Reading an antibody interface with an HNH domain-containing protein

A histidine, able both to hydrogen-bond and to stack against rings, sits on a strand of our target, an HNH domain-containing protein from Salinivirgaceae. The binder is an antibody Fv. Every complex here is modeled and every binding outcome predicted, with nothing measured.

Target: MNNFKCPKCDAYLNICDQIVLAAENEIGQHGLILLHQELGNYTVDFHEKFNVTQGEKLKLYCPACHKNLTSHKTDELAHIVMEDEDGTPFEIHFSKTKGEEATYKIEGKSVEYYGISHPKYLNFFNLSAIK

Starting design: VH: QVQLQQSGAELVKPGASVKLSCKASGYDDTDSFFYWVKQRPGQGLEWIGEINFENGKTNFNEKFKSKATLTVDKSSSTAYMQLSSLTSEDSAVYYCTRGFHFAYWGQGTLVTVSA VL: DIQMTQSPASLSVSVGETVTITCRASENIFFGVAWYQQKQGKSPQLLVYAAQNLRDGVPSRFSGSGSGTQYSLKINSLQSEDFGSYYCQHYLFTQLTFGGGTKLEIK

Modelled complex:
């Protein structure tokens, strides 16, 4: 079972079998979003009154320290830490945009990518899309 | 880290208004909001409302919509709350907070409404 | 508006006892619950976020649990420094509501 952590305060982001983040939508509503813990699974849960439309870019925060989770690679991505069962840490960068399926798992120079939109941000990780 | 310094205690008469301030200092990469909370002596906490300091948009607990006015001065990182038409029910400690689930709290400002 | 009903309103307990405080929401709030501790004369302090996650520095004798409309804060083996008031709060969307509070007093 993988653990997910805030890169700034090390708080665990796991809740049951999901990842919990604090979010702000474009109209200024605050809410929690619950992400699927399996990389490449873009199922998301949130309260029906927290309106998120397709294509909307969310602001994402740690639910513990409430610091901004924007990736240092680009403002389009969020950044969290994943630890595998052996305690090996990985950087997880993923799109903050609803419906944009792009996720990057990083260990040192090694990058795995997920989602149909993954080519969009490869240049921020010193990688080129393979033709 | 974020520090919130609130203005000093206020002694005011019924029917008057008072304006409280909350100045943020230190590194602050949390959300864009200041939040305000009321606590009457010996009683619980009540959320009053919030203001986005980037664009001035507000959101209120319905109970306080006509009582409180929120403003910000972005250049000084200071949020303000004005309470109008004061009654004894408005005597309380008022807190400002930062962070979506109130991670950072000011020290509180005591408002006493007395004839 | 989402209502938060917190119980009990007060407890008189001894050091070493186990305490459970409950909070019920009028609708599903999807783990959007925080728990706060307020010691007399002090500002409230966040203990638990997202229903079950402890803030850094909070002793492991504290735990949060629940889902849907029912949430609890449990204190195992109560210590003398744990006396004070406890509040739950939902923060799922733009309307925020605190529970009525629980005053925890030494017997």
């Amino acid at each position: 079972m993988n653990n997910f952590k805030c890169p700034k305060c090390d708080a665990y982001l796991n809740i049951c079998d999901q990842i919990v983040l604090a979010a702000e939508n474009e109209i200024g509503q605050h809410g929690l979003i619950l992400l699927h813990q399996e990389l490449g699974n873009y199922t998301v849960d949130f309260h029906e009154k927290f309106n998120v439309t397709q294509g909307e870019k969310l602001k994402l925060y740690c639910p513990a320290c409430h610091k901004n989770l924007t990736s240092h690679k680009t403002d389009e991505l969020a950044h969290i830490v994943m630890e595998d069962e052996d305690g090996t840490p990985f950087e997880i960068h993923f799109s903050k945009t609803k419906g944009e399926e792009a996720t990057y798992k990083i260990e040192g120079k090694s990058v795995e990518y997920y989602g149909i939109s993954h080519p969009k941000y490869l240049n921020f990780f010193n990688l080129s899309a393979i033709k | 880290q974020v520090q919130l310094q609130q203005s000093g205690a206020e002694l005011v008469k019924p029917g008057a208004s008072v304006k409280l301030s909350c100045k943020a200092s230190g590194y602050d990469d949390t959300d864009s909001f200041f939040y305000w909370v009321k606590q009457r002596p010996g009683q619980g906490l009540e959320w009053i409302g919030e203001i986005n300091f980037e664009n001035g948009k507000t959101n209120f607990n319905e109970k306080f919509k006509s009582k409180a006015t929120l403003t910000v001065d972005k250049s000084s990182s200071t949020a303000y709350m004005q309470l109008s038409s004061l009654t004894s029910e408005d005597s309380a400690v008022y807190y400002c907070t930062r962070g979506f689930h109130f991670a950072y709290w000011g020290q509180g400002t005591l408002v006493t409404v007395s004839a | 508006d989402i209502q938060m009903t917190q119980s009990p309103a007060s407890l008189s307990v001894s050091v070493g006892e186990t305490v459970t405080i409950t909070c019920r929401a009028s609708e599903n709030i999807f783990f959007g619950v925080a728990w706060y501790q307020q010691k007399q004369g002090k500002s409230p302090q966040l203990l638990v976020y997202a229903a079950q996650n402890l803030r850094d520095g909070v002793p492991s004798r504290f735990s949060g649990s629940g889902s849907g409309t029912q949430y609890s804060l449990k204190i195992n083996s109560l210590q003398s420094e744990d006396f004070g008031s406890y509040y739950c709060q939902h923060y799922l969307f733009t309307q925020l509501t605190f529970g009525g509070g629980t005053k925890l007093e030494i017997k």

Numbering runs sequentially along each chain. Binder residues are marked heavy or light; all others, including that histidine, His30, belong to the target. Each variant is compared with the working design, the best so far.

1. Problem: Would dropping the variant with light asparagine 28 to glutamate and light phenylalanine 93 to methionine mean missing a better binder? Solution: No, predicted binding is about the same, so the working design stays. In CDR-L1, light Glu28 keeps the backbone hydrogen bond to His47. In CDR-L3, light Met93 keeps the backbone bond to His30, still rests against His47 and Lys49, and reaches Phe50. Light Glu27 loses its bond to His47, so gains and losses may cancel.

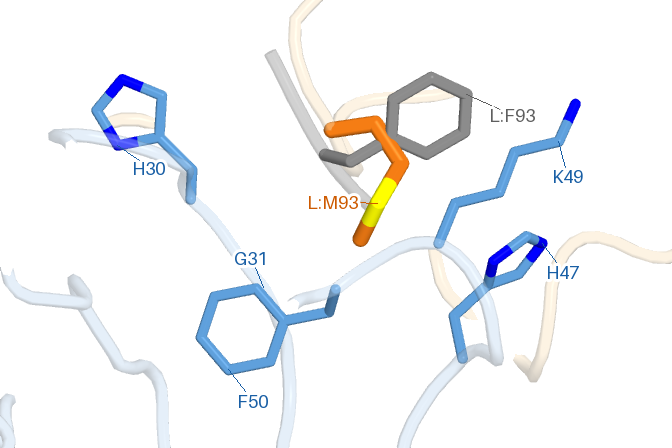
Light phenylalanine 93 to methionine near His30, His47, Lys49 and Phe50, with the old side chain gray, the new one orange and target residues blue. Here and below, any dashes link polar atoms that lie close in one sampled model; the text goes by what most predictions agree on, which may be fewer bonds.

2. Problem: Is light leucine 92 to valine something we would regret ordering? Solution: No, it improves predicted binding and enters the working design. This CDR-L3 residue still touches His47 and now forms a backbone hydrogen bond with Leu32, while light Thr94 gains one with His30. Valine favors extended backbone, which may help the loop pair with the target's strand.

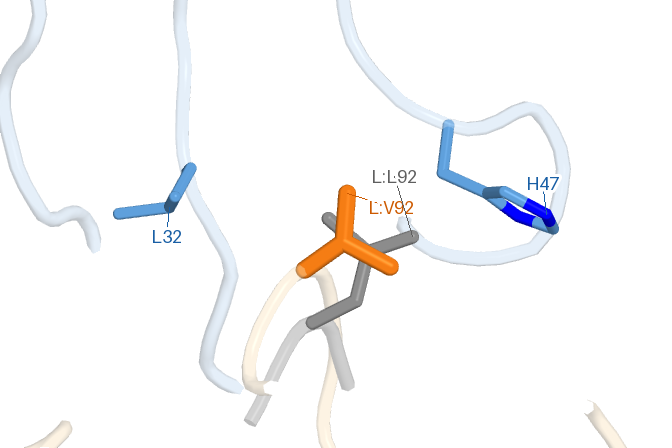
Light leucine 92 to valine, with Leu32 and His47.

3. Problem: If we swap in heavy histidine 101 to phenylalanine and light phenylalanine 93 to tyrosine, does the binder hold on differently? Solution: Yes, it holds better in the model, and both carry forward. In CDR-H3, heavy His101 hydrogen-bonds to His66 and the backbone of Pro63 and Ala64. Phenylalanine gives up those bonds and lies against Leu32 and Pro63, while heavy Phe100 also reaches Leu32. Light Tyr93 retains His47, Lys49 and Phe50. Nonpolar burial plausibly helps, though neither substitution is tested alone.

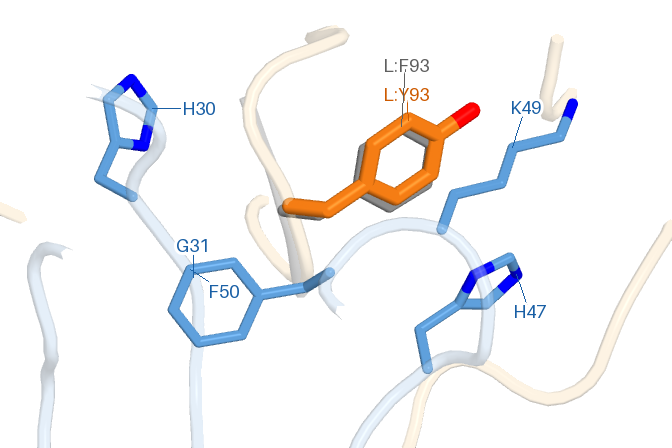
Light phenylalanine 93 to tyrosine, with His30, His47, Lys49 and Phe50.

4. Problem: Do heavy aspartate 29 to phenylalanine and light tyrosine 91 to threonine together bring a gain of affinity? Solution: No, predicted affinity is essentially unchanged, and neither is adopted here. In CDR-H1, heavy position 29 loses its salt bridge to Lys8 and its contact with Lys67. In CDR-L3, light Tyr91 lies against His30 and hydrogen-bonds to it, whereas threonine only grazes Gly31 and Leu32. Light Leu96 now meets His30, perhaps compensating.

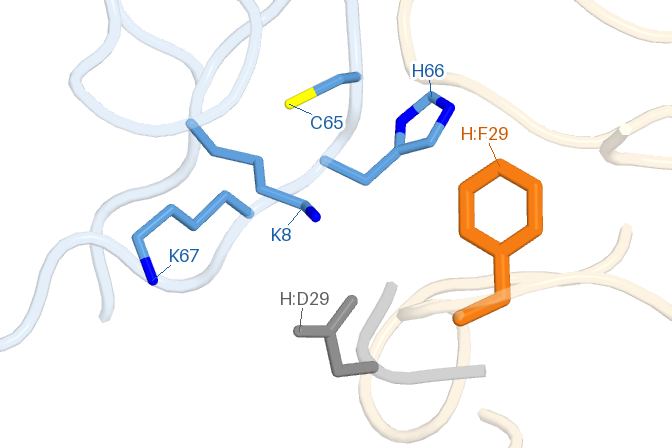
Heavy aspartate 29 to phenylalanine, with Lys8, Cys65, His66 and Lys67.

5. Problem: Is the heavy alanine 103 to aspartate variant a stronger binder than the working design? Solution: No, it is predicted to be weaker and is set aside. This CDR-H3 alanine sits against His66; aspartate loses that contact and only brushes Ala64. A carboxylate is costly to shield from water, and this one apparently finds no partner in return.

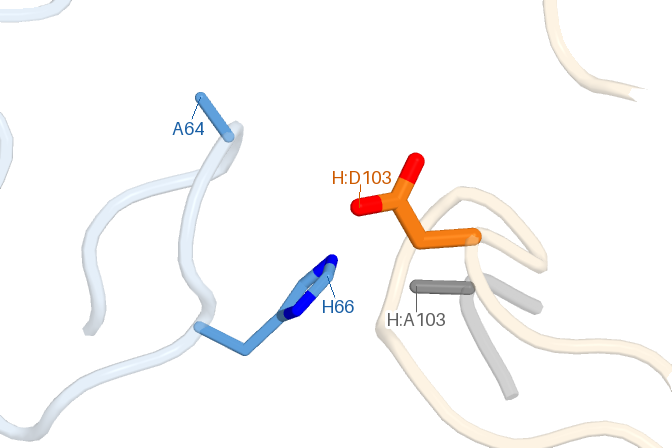
Heavy alanine 103 to aspartate, with Ala64 and His66.

6. Problem: Would dropping heavy phenylalanine 33 to proline from the panel mean missing a better binder? Solution: Yes, it is predicted to bind better, so we keep it. This CDR-H1 position loses Glu24 but retains His30. Heavy Ser32 replaces heavy Thr30 against His66, and heavy Lys57 and light Tyr49 bond to the backbone of Ile27 and Tyr12, respectively. The compact, rigid proline may let the surrounding loops settle more favorably.

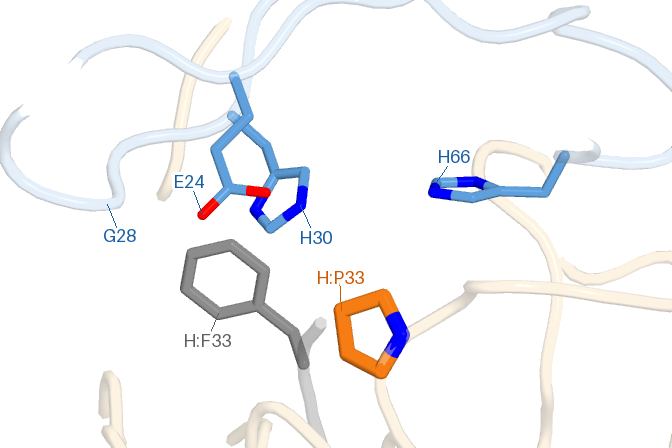
Heavy phenylalanine 33 to proline, with Glu24, Gly28, His30 and His66.

7. Problem: Would we regret ordering heavy aspartate 31 to glutamate with heavy phenylalanine 100 to tryptophan? Solution: Probably; predicted binding worsens, and we keep neither. In CDR-H1, heavy Glu31 still touches Tyr61 but lacks the backbone bond to His66. In CDR-H3, heavy Trp100 keeps Ala22 and His66 but trades Gly31 and Leu32 for His30, Tyr61 and Pro63. The larger ring may fit poorly, although either substitution could be responsible.

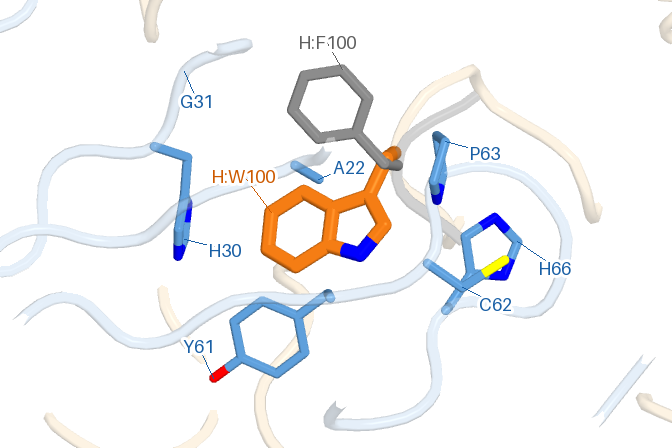
Heavy phenylalanine 100 to tryptophan, with Ala22, His30, Gly31, Tyr61, Pro63 and His66.

8. Problem: With heavy tyrosine 35 to leucine and heavy lysine 57 to valine, does the hold change? Solution: Yes, the modeled hold weakens, and the working design stands. Heavy Tyr35 in CDR-H1 only skims His66, and heavy Lys57 in CDR-H2 bonds to the Ile27 backbone; neither replacement keeps a lasting contact. The same bond disappears in variant 3, which improves, so it is an incomplete explanation. Heavy Ser32 also leaves His66, and light Asn53 loses its bond to Asn14.

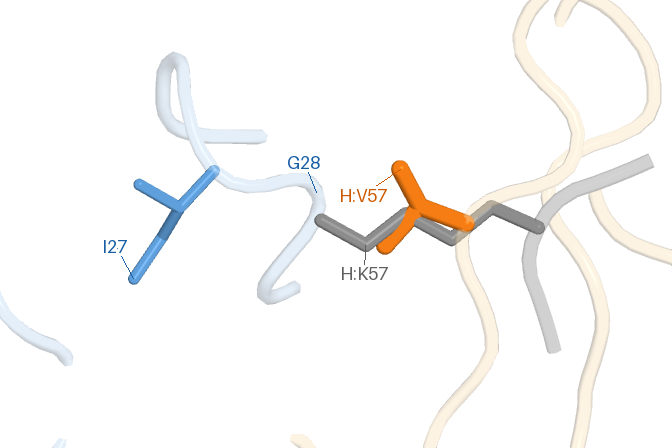
Heavy lysine 57 to valine, with Ile27 and Gly28.

9. Problem: Are light phenylalanine 31 to glycine and light tyrosine 91 to valine a gain-of-affinity pair? Solution: No, they reduce predicted affinity and are left behind. Light Phe31 in CDR-L1 covers Ile15, Cys16 and Leu34, while glycine scarcely reaches Ile15. Light Val91 gives up the tyrosine's contact with His30. Since variant 4 tolerates a small residue there, uncovering the hydrophobic patch seems the likelier cost, though this pair cannot prove it.

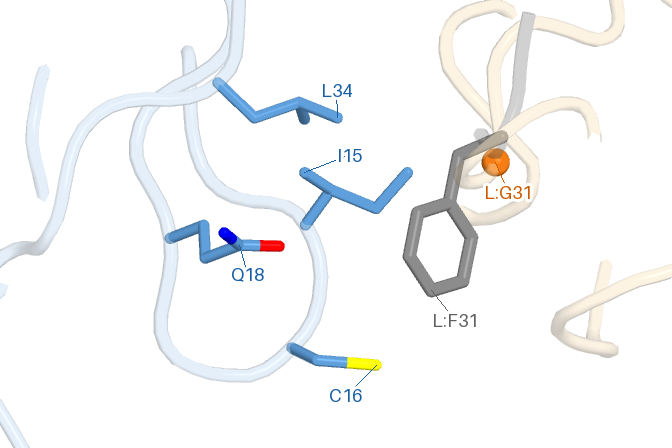
Light phenylalanine 31 to glycine, with Ile15, Cys16, Gln18 and Leu34.

10. Problem: Is the light asparagine 53 to leucine variant stronger than the working design? Solution: No, the prediction is roughly equivalent, so the asparagine stays. In CDR-L2, it hydrogen-bonds to the backbone of Tyr12 and Asn14. Leucine instead nestles against Tyr12, Leu13 and Ile15. This loop offers both polar backbone and nonpolar side chains, so either chemistry seems workable.

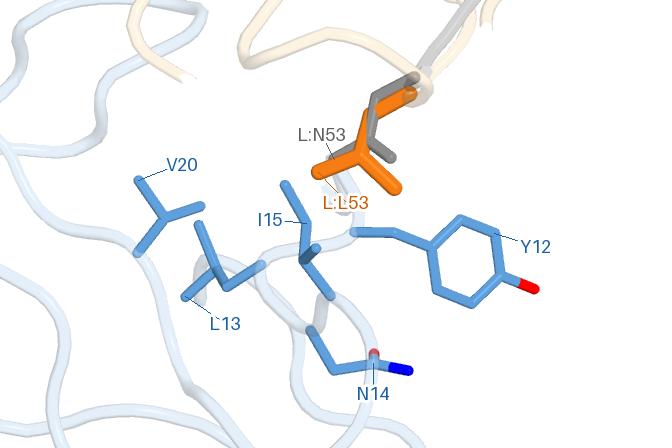
Light asparagine 53 to leucine, with Tyr12, Leu13, Asn14 and Ile15.

11. Problem: Would dropping heavy phenylalanine 100 to alanine with light phenylalanine 31 to histidine mean missing a better binder? Solution: No, predicted binding declines sharply, and the variant goes. Heavy Ala100 keeps the backbone bond to His66 and touches Pro63, but loses Ala22, Gly31 and Leu32. The more polar light His31 retains Ile15 while losing Cys16 and Leu34. Weakening both hydrophobic anchors at once probably explains the large fall.

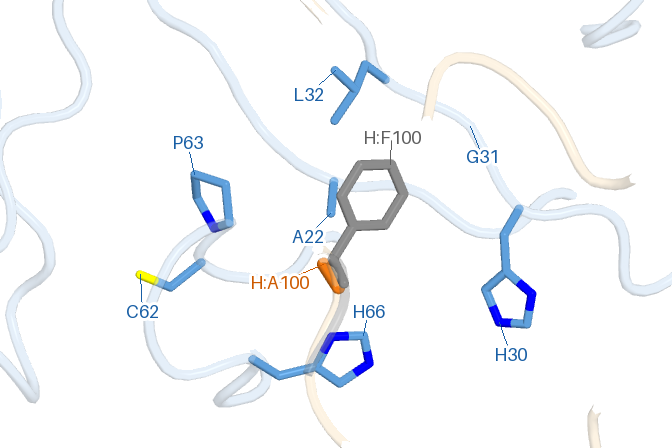
Heavy phenylalanine 100 to alanine, with Ala22, Gly31, Leu32, Pro63 and His66.

12. Problem: Would we regret ordering heavy phenylalanine 100 to tryptophan with light glycine 32 to glutamine? Solution: Very likely; predicted binding is far worse, and neither is kept. Heavy Trp100 again leaves Gly31 and Leu32, reaching His30 and Tyr61. In CDR-L1, light Gly32 hardly meets target Leu32, whereas glutamine presses against it and bonds to its backbone. Light Phe30 loses Leu34. Added bulk on both chains may crowd the interface despite the new bond.

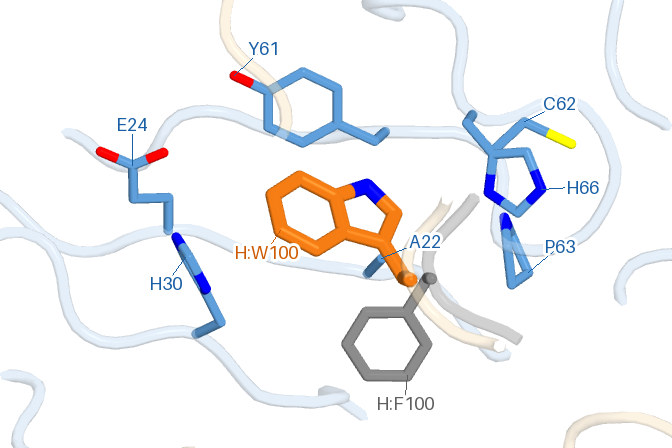
Heavy phenylalanine 100 to tryptophan, with Ala22, Glu24, His30, Tyr61 and His66.

13. Problem: If we swap in heavy aspartate 29 to phenylalanine and light threonine 94 to aspartate, does the binder hold differently? Solution: Yes, it is predicted to hold better, and both join the working design. Heavy Asp29 by now only grazes Lys67, and phenylalanine finds no stable partner. In CDR-L3, light Asp94 preserves the threonine's hydrogen bonds to the His30 backbone and adds close contact with Gln29 and His30; light Val92 also settles against Leu32. The contacts point toward CDR-L3, but the aspartate is never tested alone.

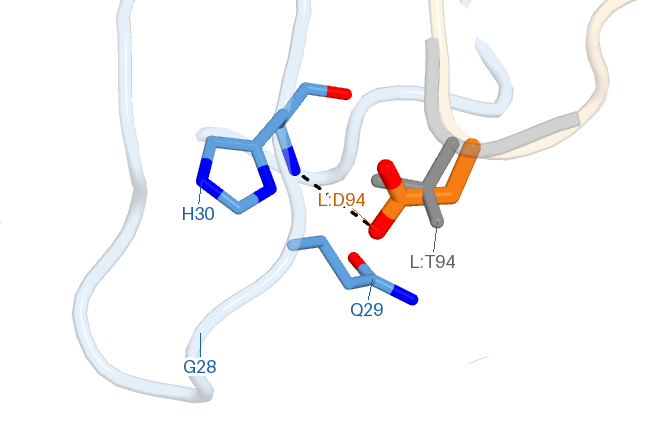
Light threonine 94 to aspartate, with Gly28, Gln29 and His30.

14. Problem: Is light glutamate 27 to aspartate a gain-of-affinity substitution? Solution: No, predicted affinity is about the same, so glutamate stays. Both acids hydrogen-bond to His47 from CDR-L1, suggesting that this position tolerates the shorter reach.

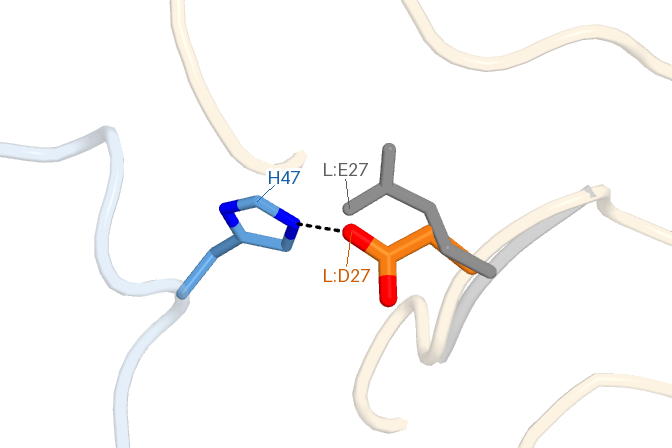
Light glutamate 27 to aspartate, with His47.

The best design overall is variant 13, with far better predicted binding than the start and a confidently modeled interface. It carries heavy Phe29, Pro33 and Phe101, and light Val92, Tyr93 and Asp94.

Final design: VH: QVQLQQSGAELVKPGASVKLSCKASGYDFTDSPFYWVKQRPGQGLEWIGEINFENGKTNFNEKFKSKATLTVDKSSSTAYMQLSSLTSEDSAVYYCTRGFFFAYWGQGTLVTVSA VL: DIQMTQSPASLSVSVGETVTITCRASENIFFGVAWYQQKQGKSPQLLVYAAQNLRDGVPSRFSGSGSGTQYSLKINSLQSEDFGSYYCQHYVYDQLTFGGGTKLEIK

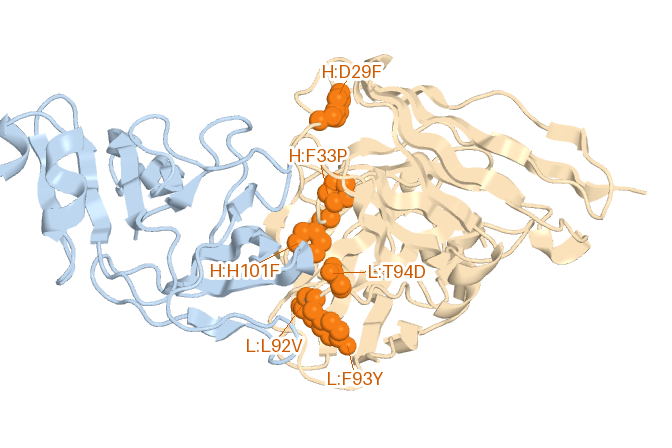
The final complex, with the target pale blue, the binder pale orange and side chains that differ from the start as orange spheres.

What, then, does this target want? The predictions favor phenylalanines at heavy 100 and 101, covering Ala22, Gly31, Leu32 and Pro63, and another at light 31 over Ile15, Cys16 and Leu34. They favor a CDR-L3 that bonds to the strand backbone at His30 and Leu32, with valine at light 92 and aspartate at light 94, while light Tyr93 rests against His47, Lys49 and Phe50. Compact proline suits heavy 33 beside His30. Light 27 accepts either acid, and light 53 accepts asparagine or leucine.

The predictions disfavor aspartate at heavy 103. On the evidence of paired substitutions, they also argue against shrinking or enlarging heavy Phe100, replacing light Phe31 with something small or polar, adding bulk at light 32, and replacing heavy Tyr35 and Lys57 together with aliphatic residues.